Nanobody replacements against a Thermomonas single-stranded DNA-binding protein

The surface this nanobody covers on the Thermomonas single-stranded DNA-binding protein consists of neighbouring strands, rich in threonine and other polar residues, and a nearby acidic loop. All structures and binding changes here are a model's predictions, not experimental observations.

Target sequence: MKLQIEITATTATTKSGTTKAGKPWQIIEQGGMVTFPNGERRRSSLQLEADAPDLQPGIYEPKDDALYPGDFGSVQISMRAKNWQRVDSKSAGK

Starting nanobody: DVQLQASGGGSVQAGGSLRLSCVASQNIPPSVTMGWYRQVPGSQRERVALINDVGTIAAGSVEGRFTISRDNAKNSIYLQMNNLKPEDSAVYYCRAELSTGYWGQGTQVTVSS

Numbering is sequential along each chain, without an antibody scheme. At the start, the binder's Thr33 (CDR1), Arg95 and Glu97 (CDR3) meet the target from Thr11 to Thr14, while CDR2 covers target Ser16, Gln26 and Ile28. Framework Arg47 hydrogen-bonds to the acidic loop's backbone and forms a salt bridge with target Asp54. Each mutant is built on the running best and compared with it.

Val54Tyr changes a CDR2 valine that rests against target Ser16 and Gln26. The modelled interface improves, and this mutant becomes the running best. Tyrosine keeps those contacts and extends over target Gly17, Thr18 and Pro24, while binder Asn52 gains a hydrogen bond to target Ser16. A flat ring probably suits the shallow surface around glycine and proline.

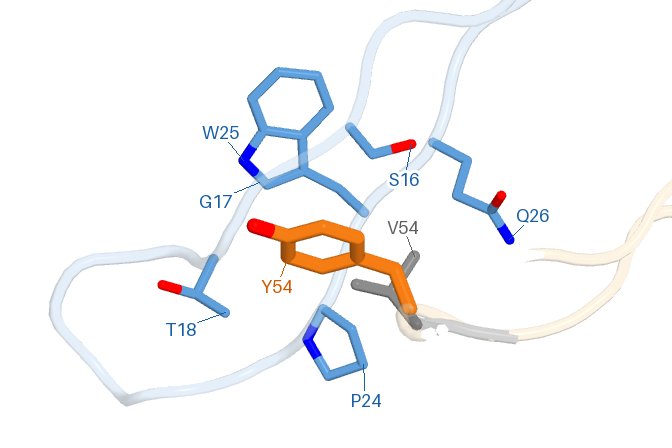
Val54Tyr beside target Ser16, Gly17, Thr18, Pro24 and Gln26, with the old side chain gray, the new one orange and target residues blue. Dashes in these pictures mark polar contacts in a single prediction; a bond that most other predictions lack is treated as absent in the text.

Gly101Ile adds a side chain to a CDR3 position that has no consistent contact with the target. It is predicted to be beneficial and is carried forward alongside Tyr54. Isoleucine leans against target Thr11, plausibly burying some of that residue's surface, and may also stiffen the binder's backbone.

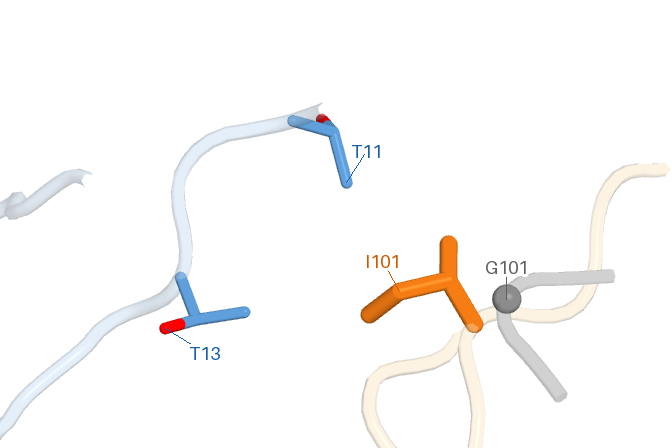
Gly101Ile near target Thr11 and Thr13.

Ile57Thr + Ile101Asn makes two isoleucines polar, one in CDR2 against target Gln26 and Ile28, the other against target Thr11. This is a far poorer predicted binder, and the model cannot place it reliably. Lost nonpolar contact is a reasonable suspect, but the two effects cannot be separated.

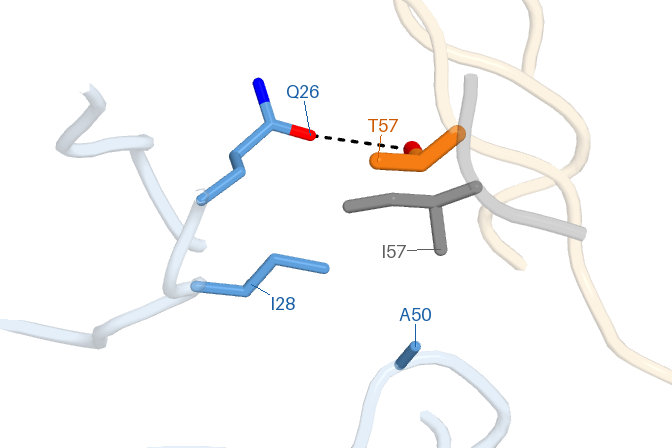
Ile57Thr near target Gln26, Ile28 and Ala50.

Tyr54His exchanges the ring lying over target Ser16, Gly17, Thr18, Pro24 and Gln26 for a smaller one. The replacement is predicted to be about neutral, and tyrosine stays. Histidine covers the same patch except Thr18, suggesting that a flat ring matters more than the extra reach.

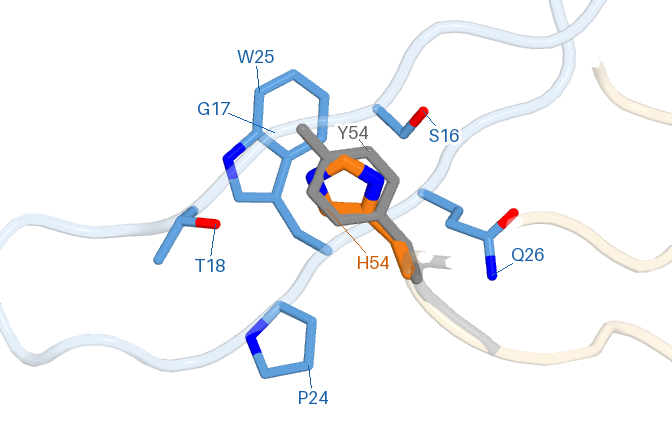
Tyr54His beside target Ser16, Gly17, Thr18, Pro24 and Gln26.

Ile57Gln alters only the isoleucine that touches target Gln26 and Ile28. It is expected to hurt. Glutamine still meets Ile28 but leaves Gln26. Binder Asn52 also loses its hydrogen bond to Gln26, and binder Tyr54 parts from target Pro24 and Gln26. The branched hydrophobic side chain seems to help seat the whole of CDR2.

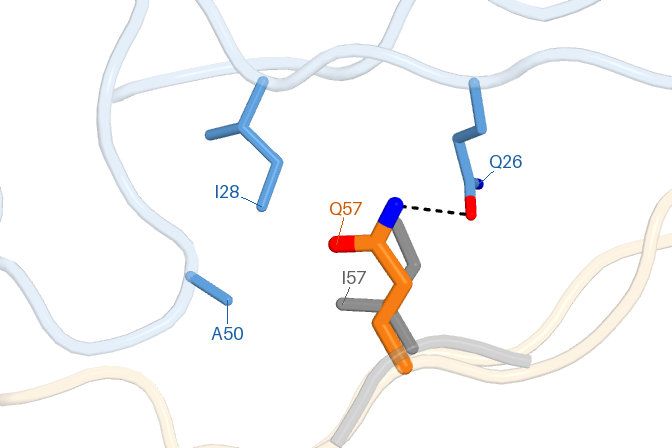
Ile57Gln near target Gln26, Ile28 and Ala50.

Gly55Ile + Ile101Arg enlarges a CDR2 glycine that grazes target Gln26 and puts a positive charge in place of the isoleucine against target Thr11. The pair is predicted to destabilize the complex severely. No dependable binding arrangement emerges, so contacts cannot show which replacement is responsible.

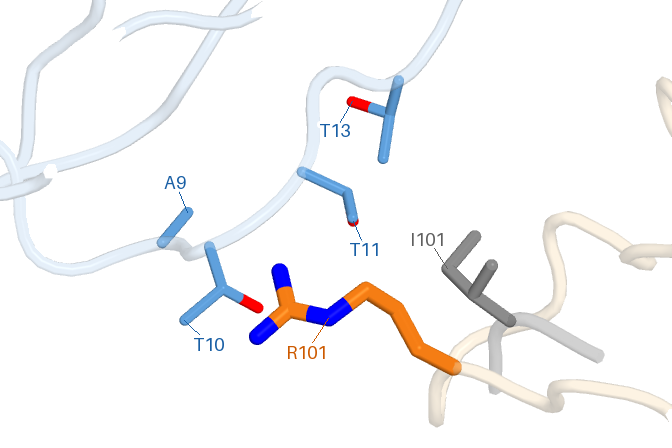
Ile101Arg near target Ala9, Thr10, Thr11 and Thr13.

Arg95Gln shortens the CDR3 arginine that hydrogen-bonds to target Thr11 and the backbone of Ala12. The result is a poorer predicted binder. Glutamine only skims these residues, probably because it lacks arginine's reach and its array of hydrogen-bond donors.

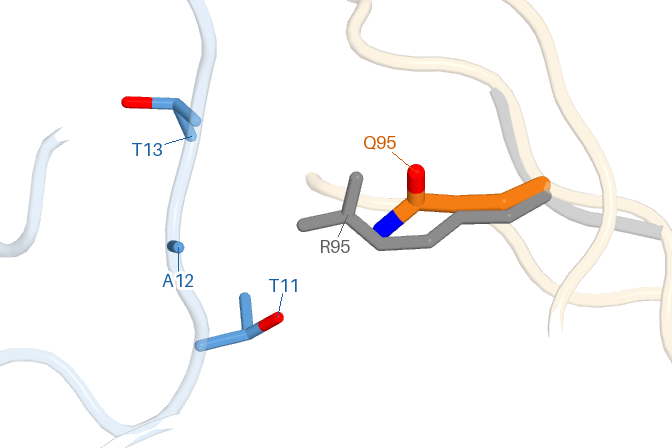
Arg95Gln near target Thr11, Ala12 and Thr13.

Gly55Gln places a polar side chain where glycine lightly brushes target Gln26. The modelled interface deteriorates sharply. Glutamine does settle against Gln26, and binder Tyr37 picks up target Asp54. However, binder Asn52 loses its bond to Gln26, and Tyr54 comes away from target Pro24 and Gln26. The added side chain appears to displace its neighbours.

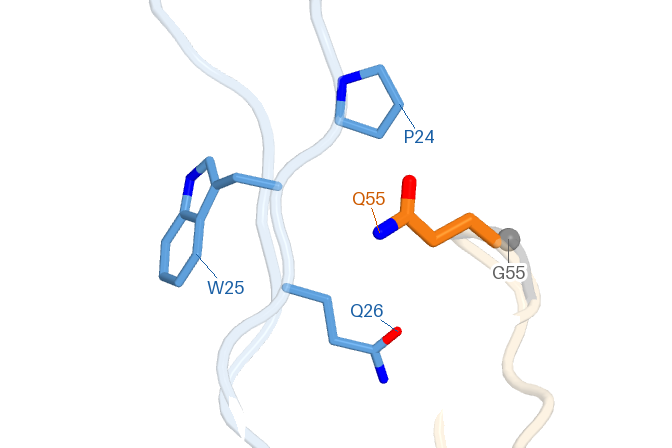
Gly55Gln near target Pro24, Trp25 and Gln26.

Arg95Trp substitutes a bulky ring for the arginine bonded to target Thr11 and Ala12. A large loss of binding is predicted. Tryptophan hardly meets either residue. Binder Tyr37 gains a hydrogen bond to target Asp54, but binder Gly60 loses its backbone bond to target Asp51, and binder Glu97 sits less snugly on target Thr14. Bulk seems unable to stand in for arginine's bonds and may shift the whole nanobody.

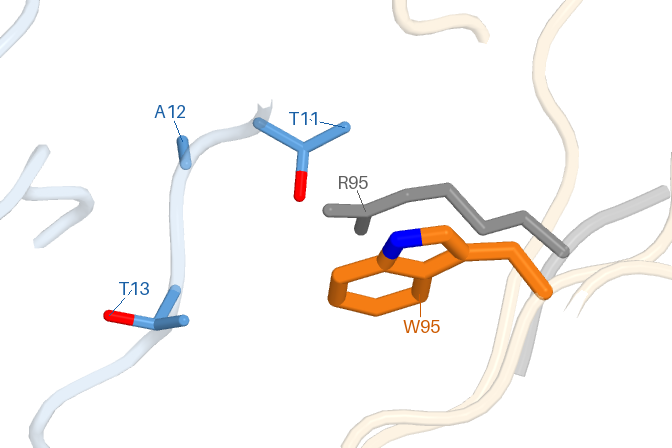
Arg95Trp near target Thr11, Ala12 and Thr13.

Gly55Glu introduces an acid at the glycine just within reach of target Gln26. It is predicted to be deleterious. Glutamate lies against Gln26, while binder Tyr54 again loses target Pro24 and Gln26. As with glutamine, a new contact apparently costs more useful ones next door.

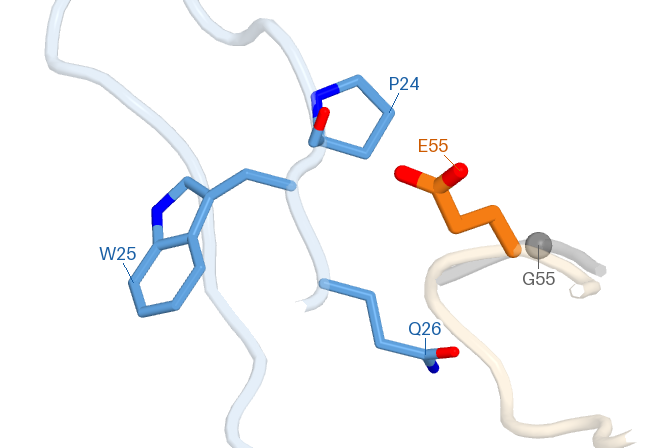
Gly55Glu near target Pro24, Trp25 and Gln26.

Asn52Lys + Gly55Ser replaces the CDR2 asparagine that hydrogen-bonds to target Ser16 and Gln26, along with the glycine at the edge of Gln26. This mutant is expected to hurt badly, and its position on the target is uncertain. Lysine may be too long for the site, or serine may disturb the loop, but neither is tested alone.

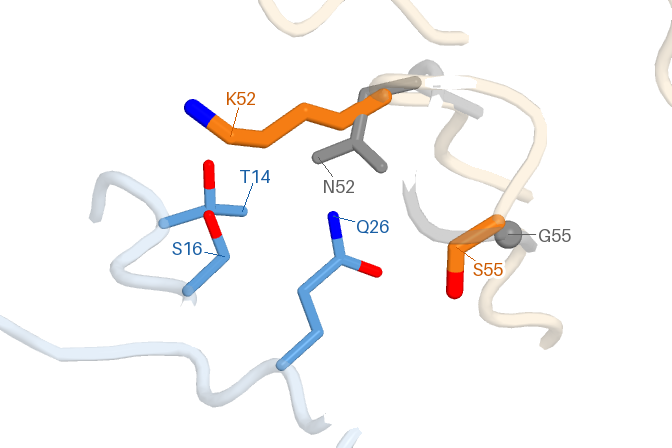
Asn52Lys + Gly55Ser near target Thr14, Ser16 and Gln26.

Tyr54Gln trades the ring spanning target Ser16 to Thr18, Pro24 and Gln26 for a flexible amide. It is predicted to destabilize the complex strongly. Glutamine retains Ser16, Pro24 and Gln26 but uncovers Gly17 and Thr18, and binder Gly60 loses its bond to target Asp51. A flexible polar chain probably covers this patch less well than a ring.

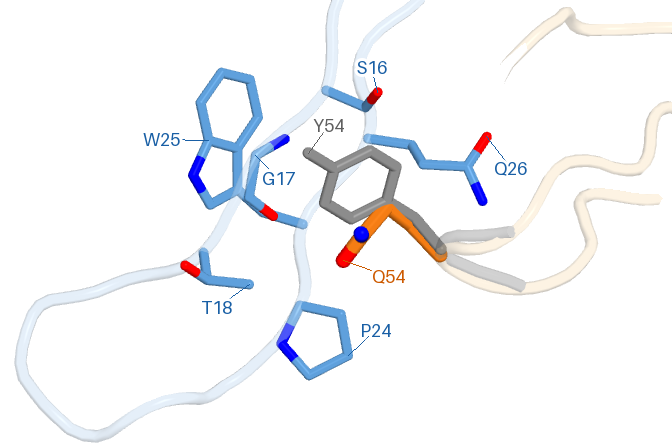
Tyr54Gln beside target Ser16, Gly17, Thr18, Pro24 and Gln26.

Tyr54Ala cuts the same tyrosine, with its broad contact from target Ser16 across to Gln26, back to a methyl group. The modelled interface deteriorates. Alanine touches only Gln26, and binder Asn52 loses its bond to target Ser16. Reduced coverage is the likely cost, though it does not explain why glutamine fares worse still.

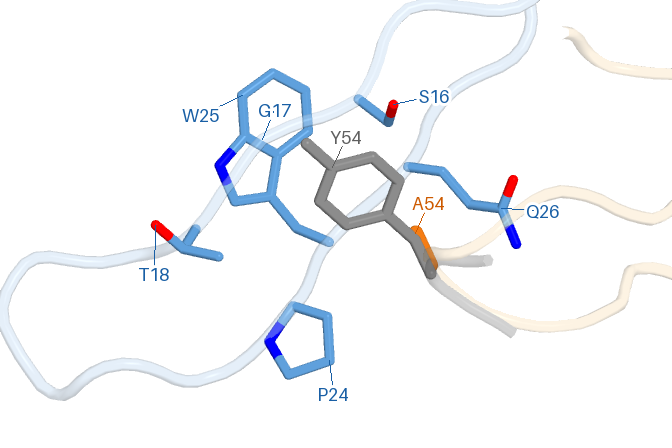
Tyr54Ala beside target Ser16, Gly17, Thr18, Pro24 and Gln26.

Thr33Glu changes the CDR1 threonine that both hydrogen-bonds to target Thr14 and nestles against it. The mutant is a much poorer predicted binder, with no trustworthy placement on the target. A longer, charged side chain may not fit this close contact, particularly with binder Glu97 already engaging Thr14.

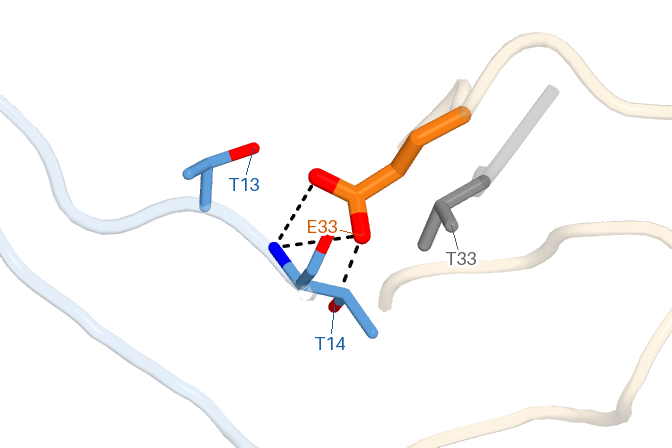
Thr33Glu near target Thr13 and Thr14.

Asn52Thr + Tyr54Val replaces the asparagine bonded to target Ser16 and Gln26 and returns the tyrosine covering Ser16 to Thr18, Pro24 and Gln26 to its original valine. Together they are predicted to stabilize the complex, and the running best now carries Thr52, Val54 and Ile101. Threonine both hydrogen-bonds to Gln26 and presses against it, while valine touches target Gly17, Pro24 and Gln26. Binder Asp53 now bonds to Ser16, and the backbone of binder Thr56 to Gln26. CDR2 seems to settle into a different fit. Valine trailed tyrosine when paired with Asn52, so its value may depend on its neighbour, but neither replacement is isolated here.

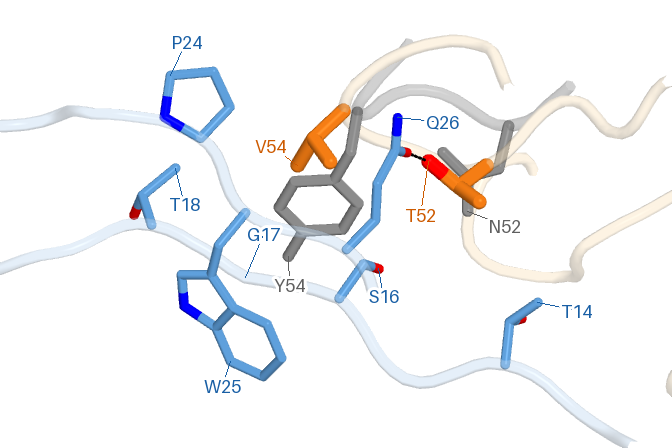
Asn52Thr + Tyr54Val near target Ser16, Gly17, Thr18, Pro24 and Gln26.

Gly55Asp puts a short acid at the glycine that skims target Gln26. The replacement is expected to hurt. Aspartate makes the same marginal contact and nothing else changes, so contacts do not explain the loss. The loop may need a backbone shape that glycine adopts most easily, which would fit the other replacements here too.

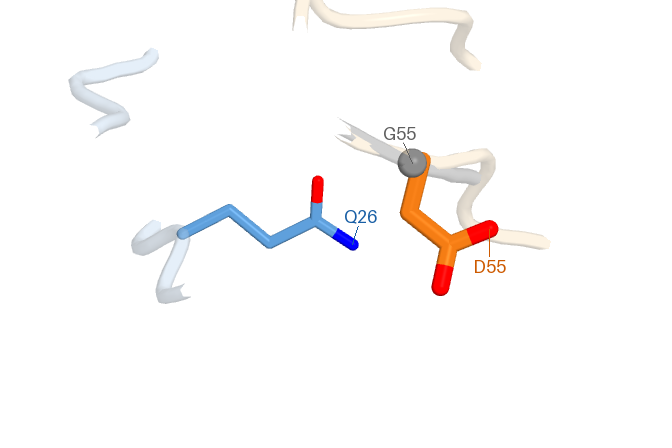
Gly55Asp near target Gln26.

Thr52Asn + Thr100Glu reverts the threonine that bonds to and rests on target Gln26, and adds a charge at a CDR3 position with no stable target contact. The modelled interface deteriorates greatly. Asn52 keeps a hydrogen bond to Gln26 but loses the close packing, and Glu100 finds no steady partner. Binder Asp53 and Thr56 lose their bonds to the target, and Val54 leaves target Pro24. This suggests that Thr52 organizes CDR2, although Glu100 may share the blame.

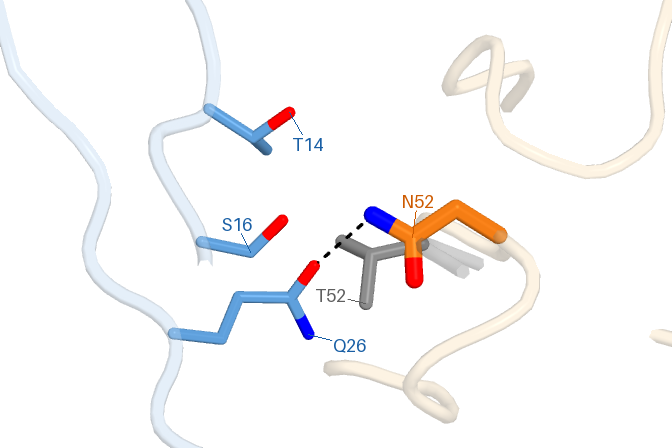
Thr52Asn near target Thr14, Ser16 and Gln26.

Thr33Lys + Thr52Ser changes two threonines that each combine a hydrogen bond with close packing, on target Thr14 and Gln26 respectively. The combination is predicted to be strongly deleterious. Lysine still touches Thr14 but bonds to target Ser16 instead, and binder Asp53 loses its own bond to Ser16. Serine keeps the Gln26 bond without the packing. Gains by binder Tyr37 on target Asp54 and binder Ala59 on target Asp51 do not compensate. Both sites may prefer threonine's compact, branched shape, though their effects are not separated.

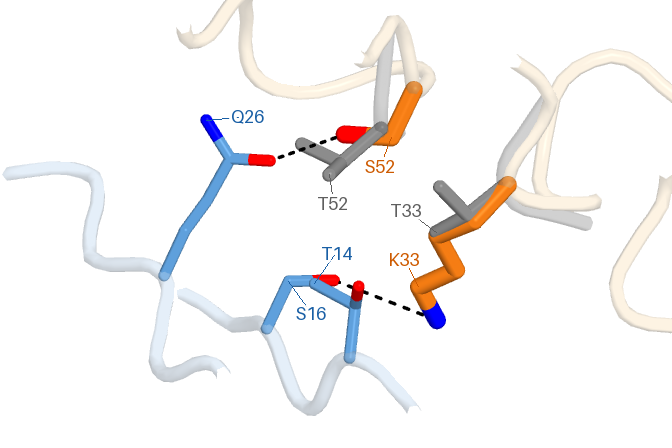
Thr33Lys + Thr52Ser near target Thr14, Ser16 and Gln26.

Arg95Asn puts a short amide in place of the arginine that bonds to target Thr11 and the Ala12 backbone. Predicted binding falls steeply, and the model finds no convincing way to seat the nanobody. As with glutamine and tryptophan, the likely problem is the loss of arginine's long-reaching hydrogen bonds.

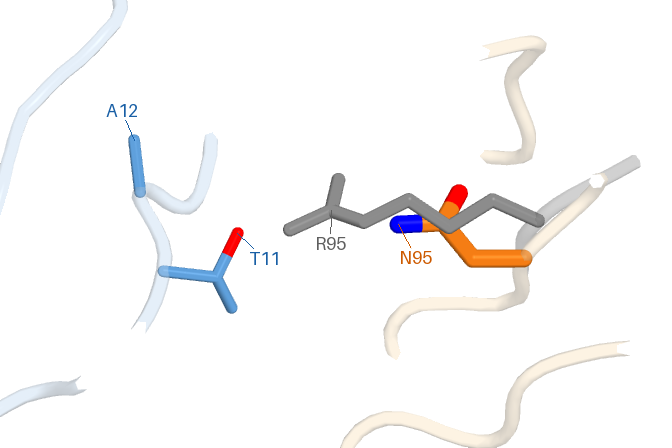
Arg95Asn near target Thr11 and Ala12.

The best design overall comes from the Asn52Thr + Tyr54Val mutant. Because position 54 is valine again, it differs from the start only by Asn52Thr + Gly101Ile. It is a far better predicted binder than the starting nanobody, and its modelled interface carries moderate confidence.

Final nanobody: DVQLQASGGGSVQAGGSLRLSCVASQNIPPSVTMGWYRQVPGSQRERVALITDVGTIAAGSVEGRFTISRDNAKNSIYLQMNNLKPEDSAVYYCRAELSTIYWGQGTQVTVSS

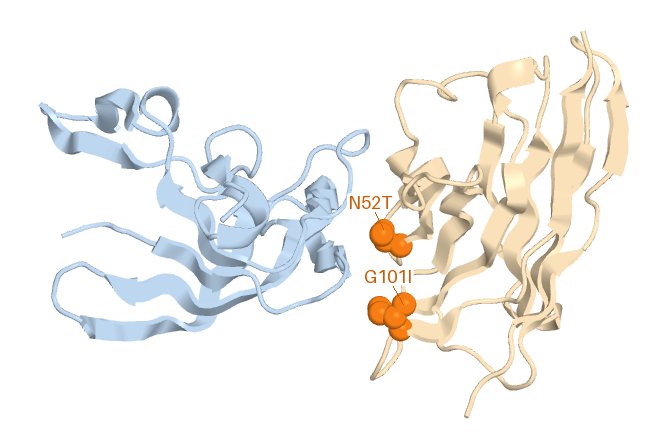
The whole final complex, with the target pale blue, the binder pale orange and the side chains that differ from the start as orange spheres.

Against target Thr11 to Thr14, the predictions favor well-placed hydrogen bonds from the binder: a long arginine at 95 and a compact threonine at 33, supported by Glu97, which is never varied. Isoleucine is favored over glycine at binder position 101, although its contact with target Thr11 is not evident in the final model.

Around target Gln26 and Ile28, they favor a closely fitted CDR2, with threonine at 52, glycine at 55 and hydrophobic isoleucine at 57, and with Asp53 and the Thr56 backbone adding hydrogen bonds. Binder position 54 should cover target Gly17 and Pro24, with a tyrosine or histidine ring alongside Asn52, or with valine alongside Thr52. On the acidic loop, the binder's Gln44, Arg47 and Gly60 supply polar contacts, and Leu50 rests against target Ile28, but the importance of these positions is untested.

The predictions argue against a side chain at binder position 55, glutamine or alanine at 54, glutamine at 57, long charged residues at 33, and shorter or aromatic substitutes for Arg95. Above all, they disfavor a new contact that comes at the expense of those its neighbours already make.